Engineer: The target is a bacterial GNAT-family acetyltransferase, with this sequence: MEYIIKKHDNKFFIEDEVNNLIAEITFYFSDDKTIVIDHTYVSENLKGKGVATMLLDKTVEYARNKNYKIVPLCSFAVKKLNESDKYKDVLK

The binder is a nanobody, numbered sequentially along its chain, and starts as: DVQLVESGGGLVNPGGSLRLSCAASGRTVSEYTMGWFRQAPGKEREFVVAIDPKDGEYDAVSLEGRFTISRDNAKNTVYLQINSLRPEDTAVYYCASGRYSSSYFLLNENYYDYWGQGTLVTVSS

The two are predicted to dock like this:
């Protein structure tokens, strides 16, 4: 079964084959060059598989392509963006 | 008459990055679903990424977020950014265009009606 990361509006998310939401990361703009990551969800069946990190990395690449900075608000994003130097180019 | 022409393939080192281009004529890239597929030696062609007319983006989870589609409407061109290249990314990469934007359809190459000739990416081992 191939899962798809989808990007629409201000979120990256994964749905199963019947369109149930099984993972997401969401953000909002605090100004024209800053996004605030405010929510991360991964269903119990997907936990432990690095899915939240994949969604975060997609959000980081989106910010890099747009020259945005990221403010982490939700606990997962705060922890992950601060645990290594590979994200320092996008942290506000 | 719809034509899709890929470019930018070549030999790259593991861990590197590469950007592929797909120049389109006969279709406006902002009005159709545009996708990238790849075919590794001895493998079936597989879905990589797509973008729909509403700027929805779609990525295969198995590729771990290393592939990003974008488009430049002024140049009528789509791009594939490939990061953290691995030897298993060696493949011919195909640009494709289709009319559907549902994720059920985007995975299935049969719902893309025009295809480029492909560009070869080789990642050294």
């Amino acid at each position: 079964m191939e899962y798809i990361i989808k990007k629409h509006d201000n979120k990256f998310f994964i749905e199963d084959e019947v369109n149930n939401l099984i993972a997401e990361i969401t953000f909002y703009f605090s100004d024209d060059k800053t996004i605030v990551i405010d929510h991360t969800y991964v269903s119990e069946n997907l936990k432990g598989k690095g899915v939240a990190t994949m969604l975060l990395d997609k959000t980081v690449e989106y910010a890099r392509n747009k020259n945005y900075k990221i403010v982490p608000l939700c606990s997962f994003a705060v922890k992950k963006l601060n645990e290594s130097d590979k994200y320092k180019d996008v942290l506000k | 008459d719809v034509q899709l022409v890929e470019s930018g393939g070549g030999l790259v080192n593991p861990g590197g990055s590469l950007r592929l281009s797909c120049a389109a004529s006969g279709r406006t890239v902002s009005e159709y679903t545009m996708g990238w597929f790849r075919q590794a030696p001895g493998k079936e062609r597989e879905f990589v990424v797509a973008i729909d007319p509403k700027d929805g983006e779609y990525d295969a989870v198995s590729l771990e977020g290393r592939f990003t589609i974008s488009r430049d409407n002024a140049k009528n061109t789509v791009y594939l950014q490939i990061n953290s290249l691995r030897p298993e990314d060696t493949a011919v990469y195909y640009c494709a265009s289709g009319r559907y934007s549902s994720s059920y359809f985007l995975l299935n190459e049969n719902y893309y009606d025009y295809w480029g000739q492909g560009t070869l990416v080789t990642v050294s081992s």

Where does it sit?

Analyst: On the target's N-terminal strand region, M1 to H8, with nearby I14 to E17 and helix residues M54, K58 and E61. Binder residues 57 to 61 run alongside that strand, pairing backbone to backbone. All structures and outcomes here are model predictions, with no experiment behind them.

Engineer: What does the first substitution, D55Y in CDR2, do?

Analyst: It is predicted to be damaging. D55 only grazes target K7, yet with tyrosine the binder cannot be placed reliably. So faint a contact does not explain why.

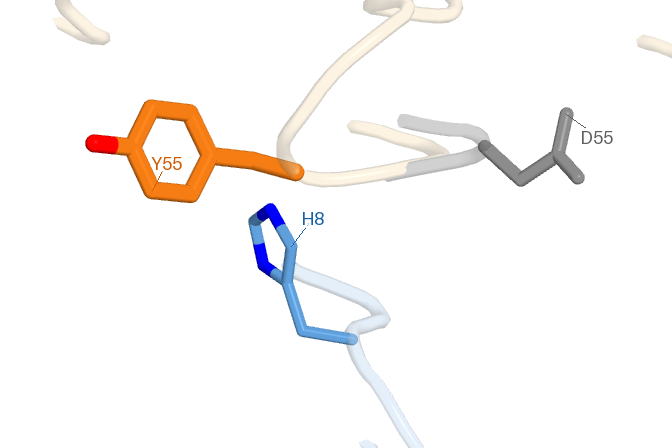
D55Y overlaid on the parent's pose near target H8, with the old side chain gray, the new one orange and target residues blue. In every panel, a dashed line is a polar contact in that particular model; the text counts only contacts that most of the models share.

Engineer: And D59A, also in CDR2?

Analyst: The predicted effect is positive, and this becomes the parent sequence. Aspartate lies against target K58 and forms a salt bridge with it. Alanine gives that up but keeps the backbone hydrogen bond to target I5. Perhaps the salt bridge does not repay the cost of shedding water from a charge beside the paired strands.

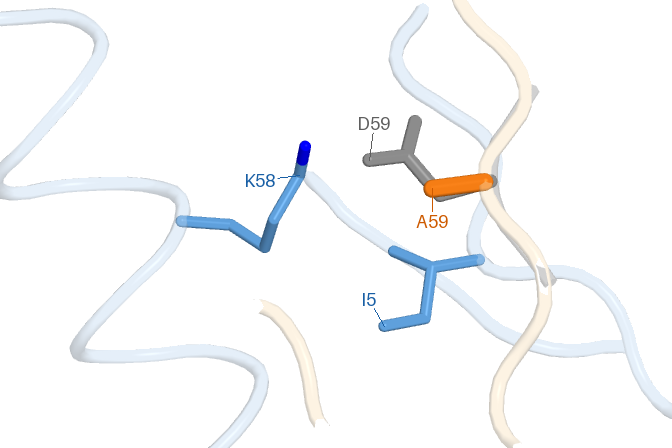
D59A with target I5 and K58.

Engineer: What about A59T?

Analyst: It is predicted to be severely damaging. Alanine's backbone bonds to target I5, whereas threonine leaves no dependable pose. Its branched, polar side chain may crowd the pairing.

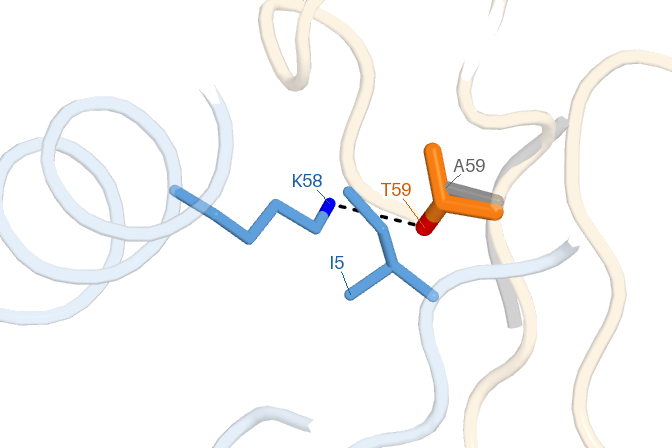
A59T beside target I5 and K58.

Engineer: How does G56Q fare in CDR2?

Analyst: The effect is predicted to be negative. Glycine brushes target K7 and H8, and with glutamine the placement becomes uncertain. A long polar chain may suit this spot poorly.

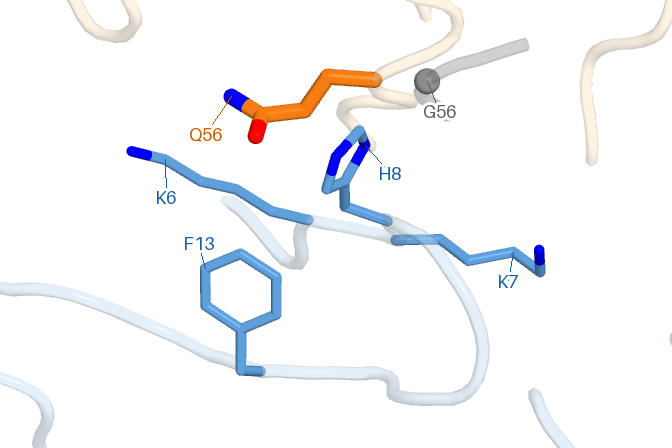
G56Q near target K6, K7, H8 and F13.

Engineer: And A59S?

Analyst: Serine is predicted to be damaging. It keeps the bond to target I5 and adds one to K58, while binder Y104 reaches target E17. However, binder T68 loses its bond to K58, and binder E64 leaves target M54. As with aspartate, a polar contact to K58 seems a poor trade.

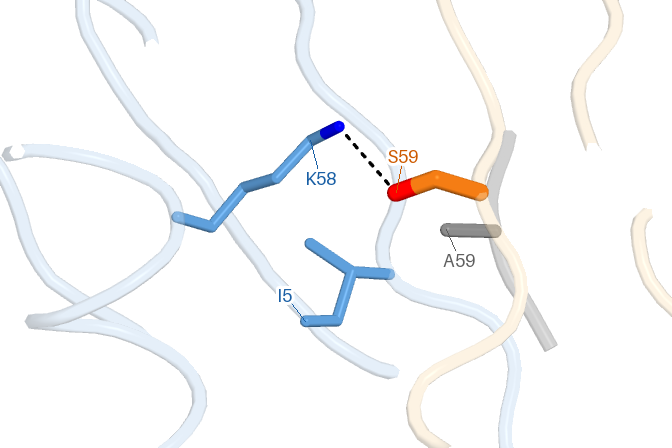
A59S with target I5 and K58.

Engineer: What if G56Q, E57Q and A59D come together?

Analyst: The predicted effect is strongly negative, with no trustworthy pose. In the parent sequence, E57 lies against target K7 and pairs with its backbone. Q56 and D59 each fare worse separately, so E57Q cannot be judged.

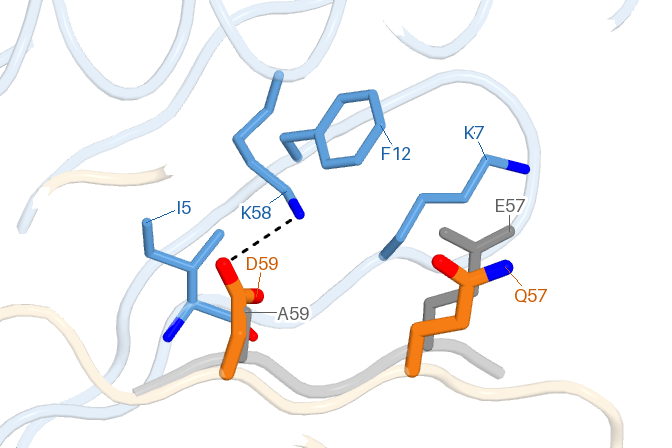
A59D and E57Q with target I5, K7, F12 and K58.

Engineer: Next is G56A and Y58Q, with S103Q in CDR3.

Analyst: That set is predicted to be very damaging, and the docking becomes unreliable. Binder G56 and S103 touch the target only lightly, but Y58 covers target I4 and K6. Losing that ring is a plausible cause, though it is not isolated.

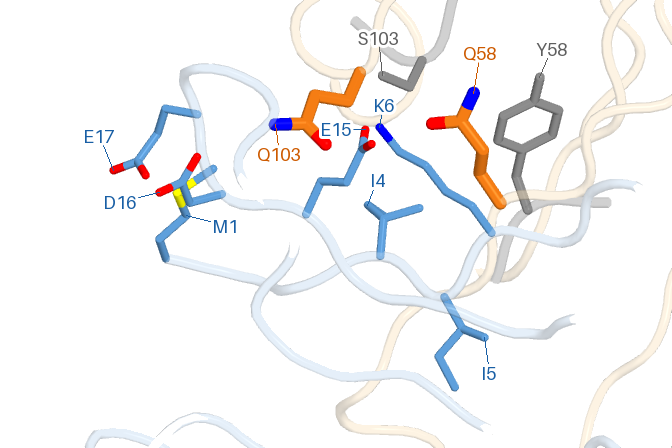
Y58Q and S103Q among target residues including I4 and K6.

Engineer: What does L107G do in CDR3?

Analyst: It has a large negative predicted effect. Leucine rests on target I4, and without its side chain no convincing pose emerges. This hydrophobic contact probably helps anchor the loop.

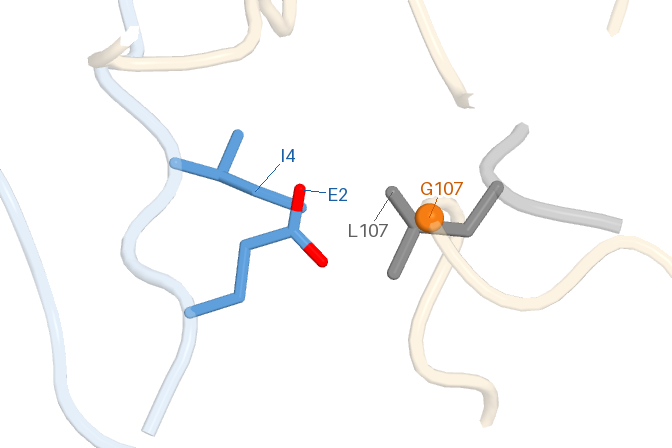
L107G near target E2 and I4.

Engineer: How about D55E, A59T and L107M?

Analyst: Together they are predicted to be highly damaging. They alter the residues meeting target K7, I5 and I4, and the pose is no longer credible. A59T does that alone, so little follows about the others.

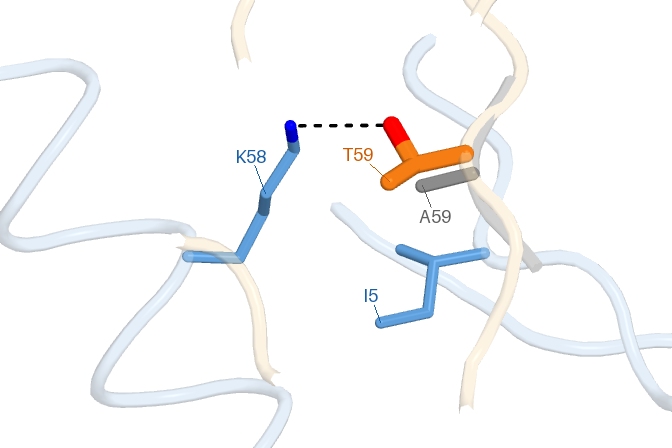
A59T, from this combination, with target I5 and K58.

Engineer: And D55T, Y58R and L107P?

Analyst: The predicted effect is sharply negative, again without a settled pose. Binder Y58 and L107 both cover target I4. Arginine brings positive charge near target K6 and proline constrains the loop, but neither can be singled out.

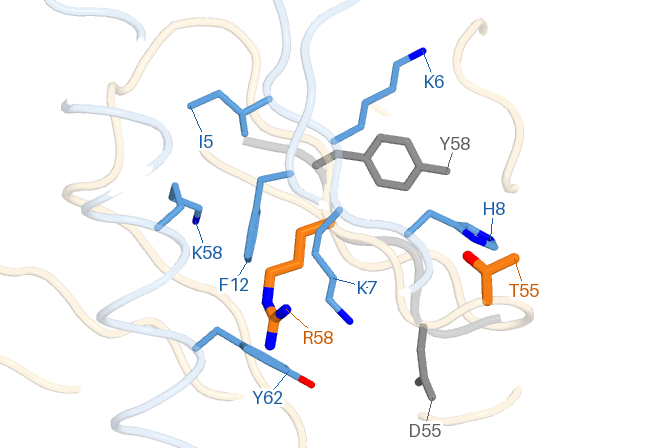
Y58R and D55T overlaid on the parent's pose, near target residues including K6, K7 and H8.

Engineer: What happens with G56V?

Analyst: It is predicted to be strongly advantageous, and is carried into the parent sequence. Where glycine merely skims target K7 and H8, valine sits against H8, although binder E64 loses contact with target M54. Given glutamine's result, a compact nonpolar group seems to be what suits the histidine ring.

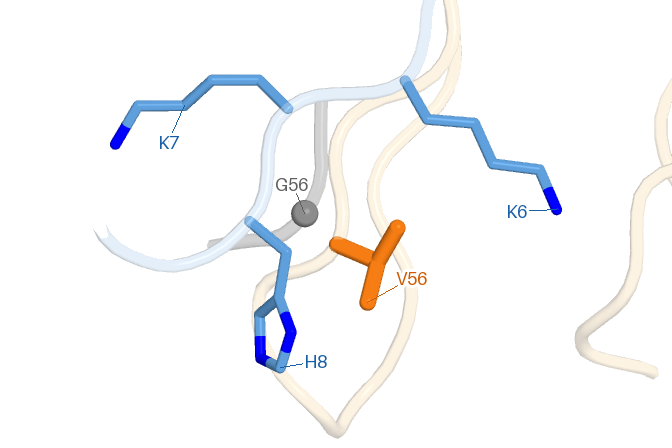
G56V with target K6, K7 and H8.

Engineer: And L107N on that background?

Analyst: Asparagine is predicted to be very damaging. It still touches target I4, but hydrogen bonds from binder V61 to target E2 and binder T68 to target K58 disappear. A polar amide is probably a poor partner for isoleucine.

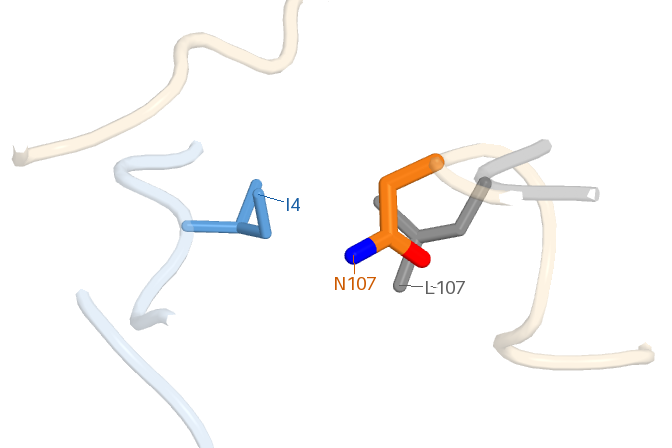
L107N beside target I4.

Engineer: What about A59G, S103K and L107F?

Analyst: Their predicted effect is heavily negative. G59 retains the backbone bond to target I5, but K103 and F107 make no lasting target contact, and binder V61 loses its bond to target E2. Losing leucine's hold on I4 may matter, though the causes are mixed.

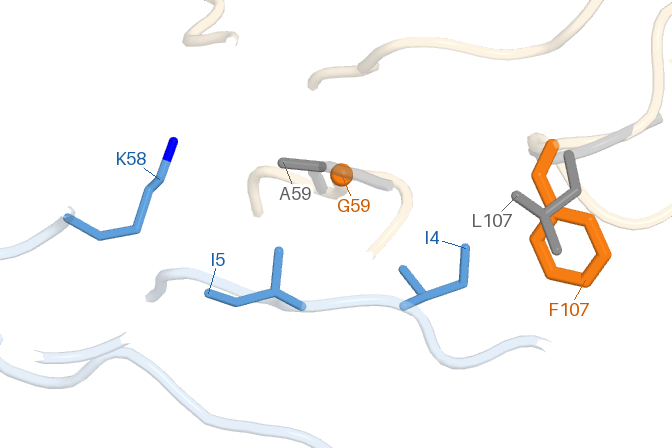
A59G and L107F with target I4, I5 and K58.

Engineer: And A59P, S103H and L107W?

Analyst: This step is predicted to be severely damaging, leaving the placement unresolved. Proline lacks the backbone NH that strand pairing can use near target I5, and the larger rings may crowd target I4 and K6. Any of them could be responsible.

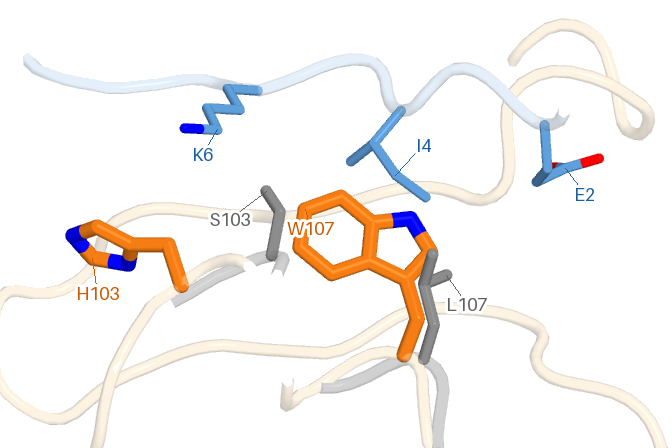
L107W and S103H overlaid on the parent's pose near target E2, I4 and K6.

Engineer: How do S102G, S103T and Y112W fare in CDR3?

Analyst: They are predicted to be advantageous, and all join the parent sequence. S103 only brushes target I4 and K6, whereas threonine rests on I4 and hydrogen-bonds to K6. Binder Y104 gains contact with target M1 and Y3 and bonds to the I4 backbone, while binder T68 loses its bond to target K58. Positions 102 and 112 have no persistent target contact before or after, but might shape the loop, so the credit cannot be divided.

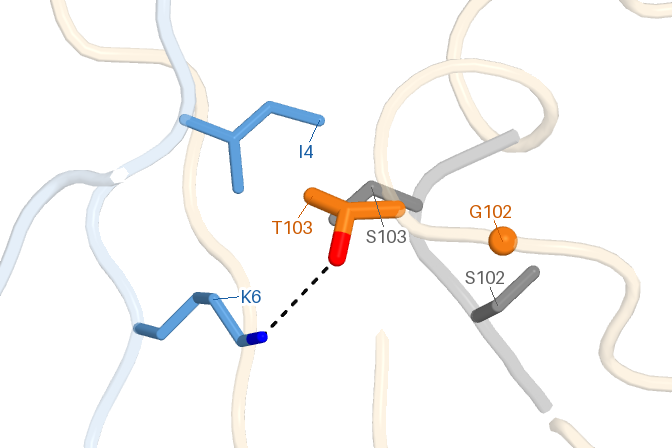
S103T and S102G with target I4 and K6.

Engineer: What about D55Y, Y104H and L106F?

Analyst: A large negative effect is predicted. Binder Y104 spans target M1, Y3, I4 and E17 and bonds to the backbones of I4 and E15; histidine only grazes E17. F106 loses leucine's faint contact with I4, and Y55 stays marginal. Binder T103 also lets go of K6, and L107 of I4. Losing tyrosine's reach is a likely contributor, but D55Y is unfavorable alone too.

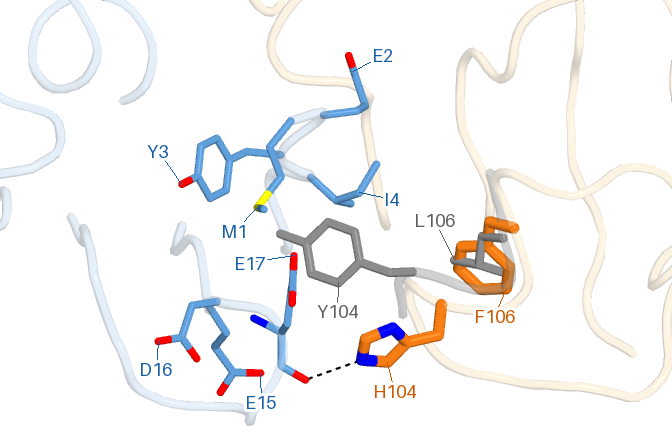
Y104H and L106F near target M1 to I4 and E15 to E17.

Engineer: And L107V?

Analyst: Valine is predicted to be highly damaging. Leucine contacts target E2 and I4, while valine reaches only I4. Binder V61 and S62 lose backbone bonds to E2, and T103 its bond to K6. Being hydrophobic is apparently not enough without leucine's length and shape.

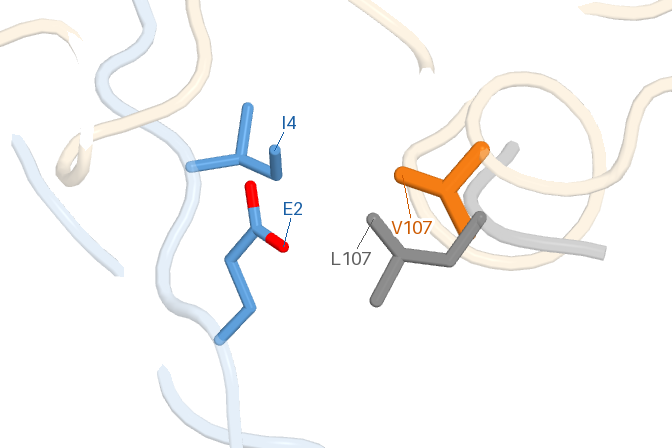
L107V with target E2 and I4.

Engineer: Which design comes out best overall?

Analyst: The one with G56V, D59A, S102G, S103T and Y112W. It is predicted to be far better than the start, with a confidently modelled interface: DVQLVESGGGLVNPGGSLRLSCAASGRTVSEYTMGWFRQAPGKEREFVVAIDPKDVEYAAVSLEGRFTISRDNAKNTVYLQINSLRPEDTAVYYCASGRYSGTYFLLNENYWDYWGQGTLVTVSS

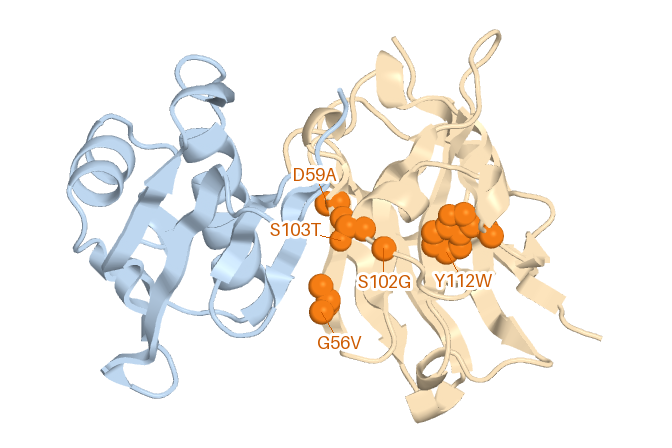
The final complex, with the target pale blue, the binder pale orange and the changed side chains as orange spheres.

Engineer: So what does this target want from a binder?

Analyst: The predictions favor backbone pairing of binder E57, A59 and V61 with target K7, I5 and Y3, and hydrophobic cover over target I4 from binder F47, Y58, V61 and L107. They prefer compact, nonpolar valine at 56 against target H8, small alanine at 59, and leucine at 107. Binder T103 and Y104 combine packing with hydrogen bonds, though their support comes from combined substitutions. On the same evidence, avoid tyrosine at 55, glutamine at 56, polar or branched residues at 59, and shorter or polar residues at 107.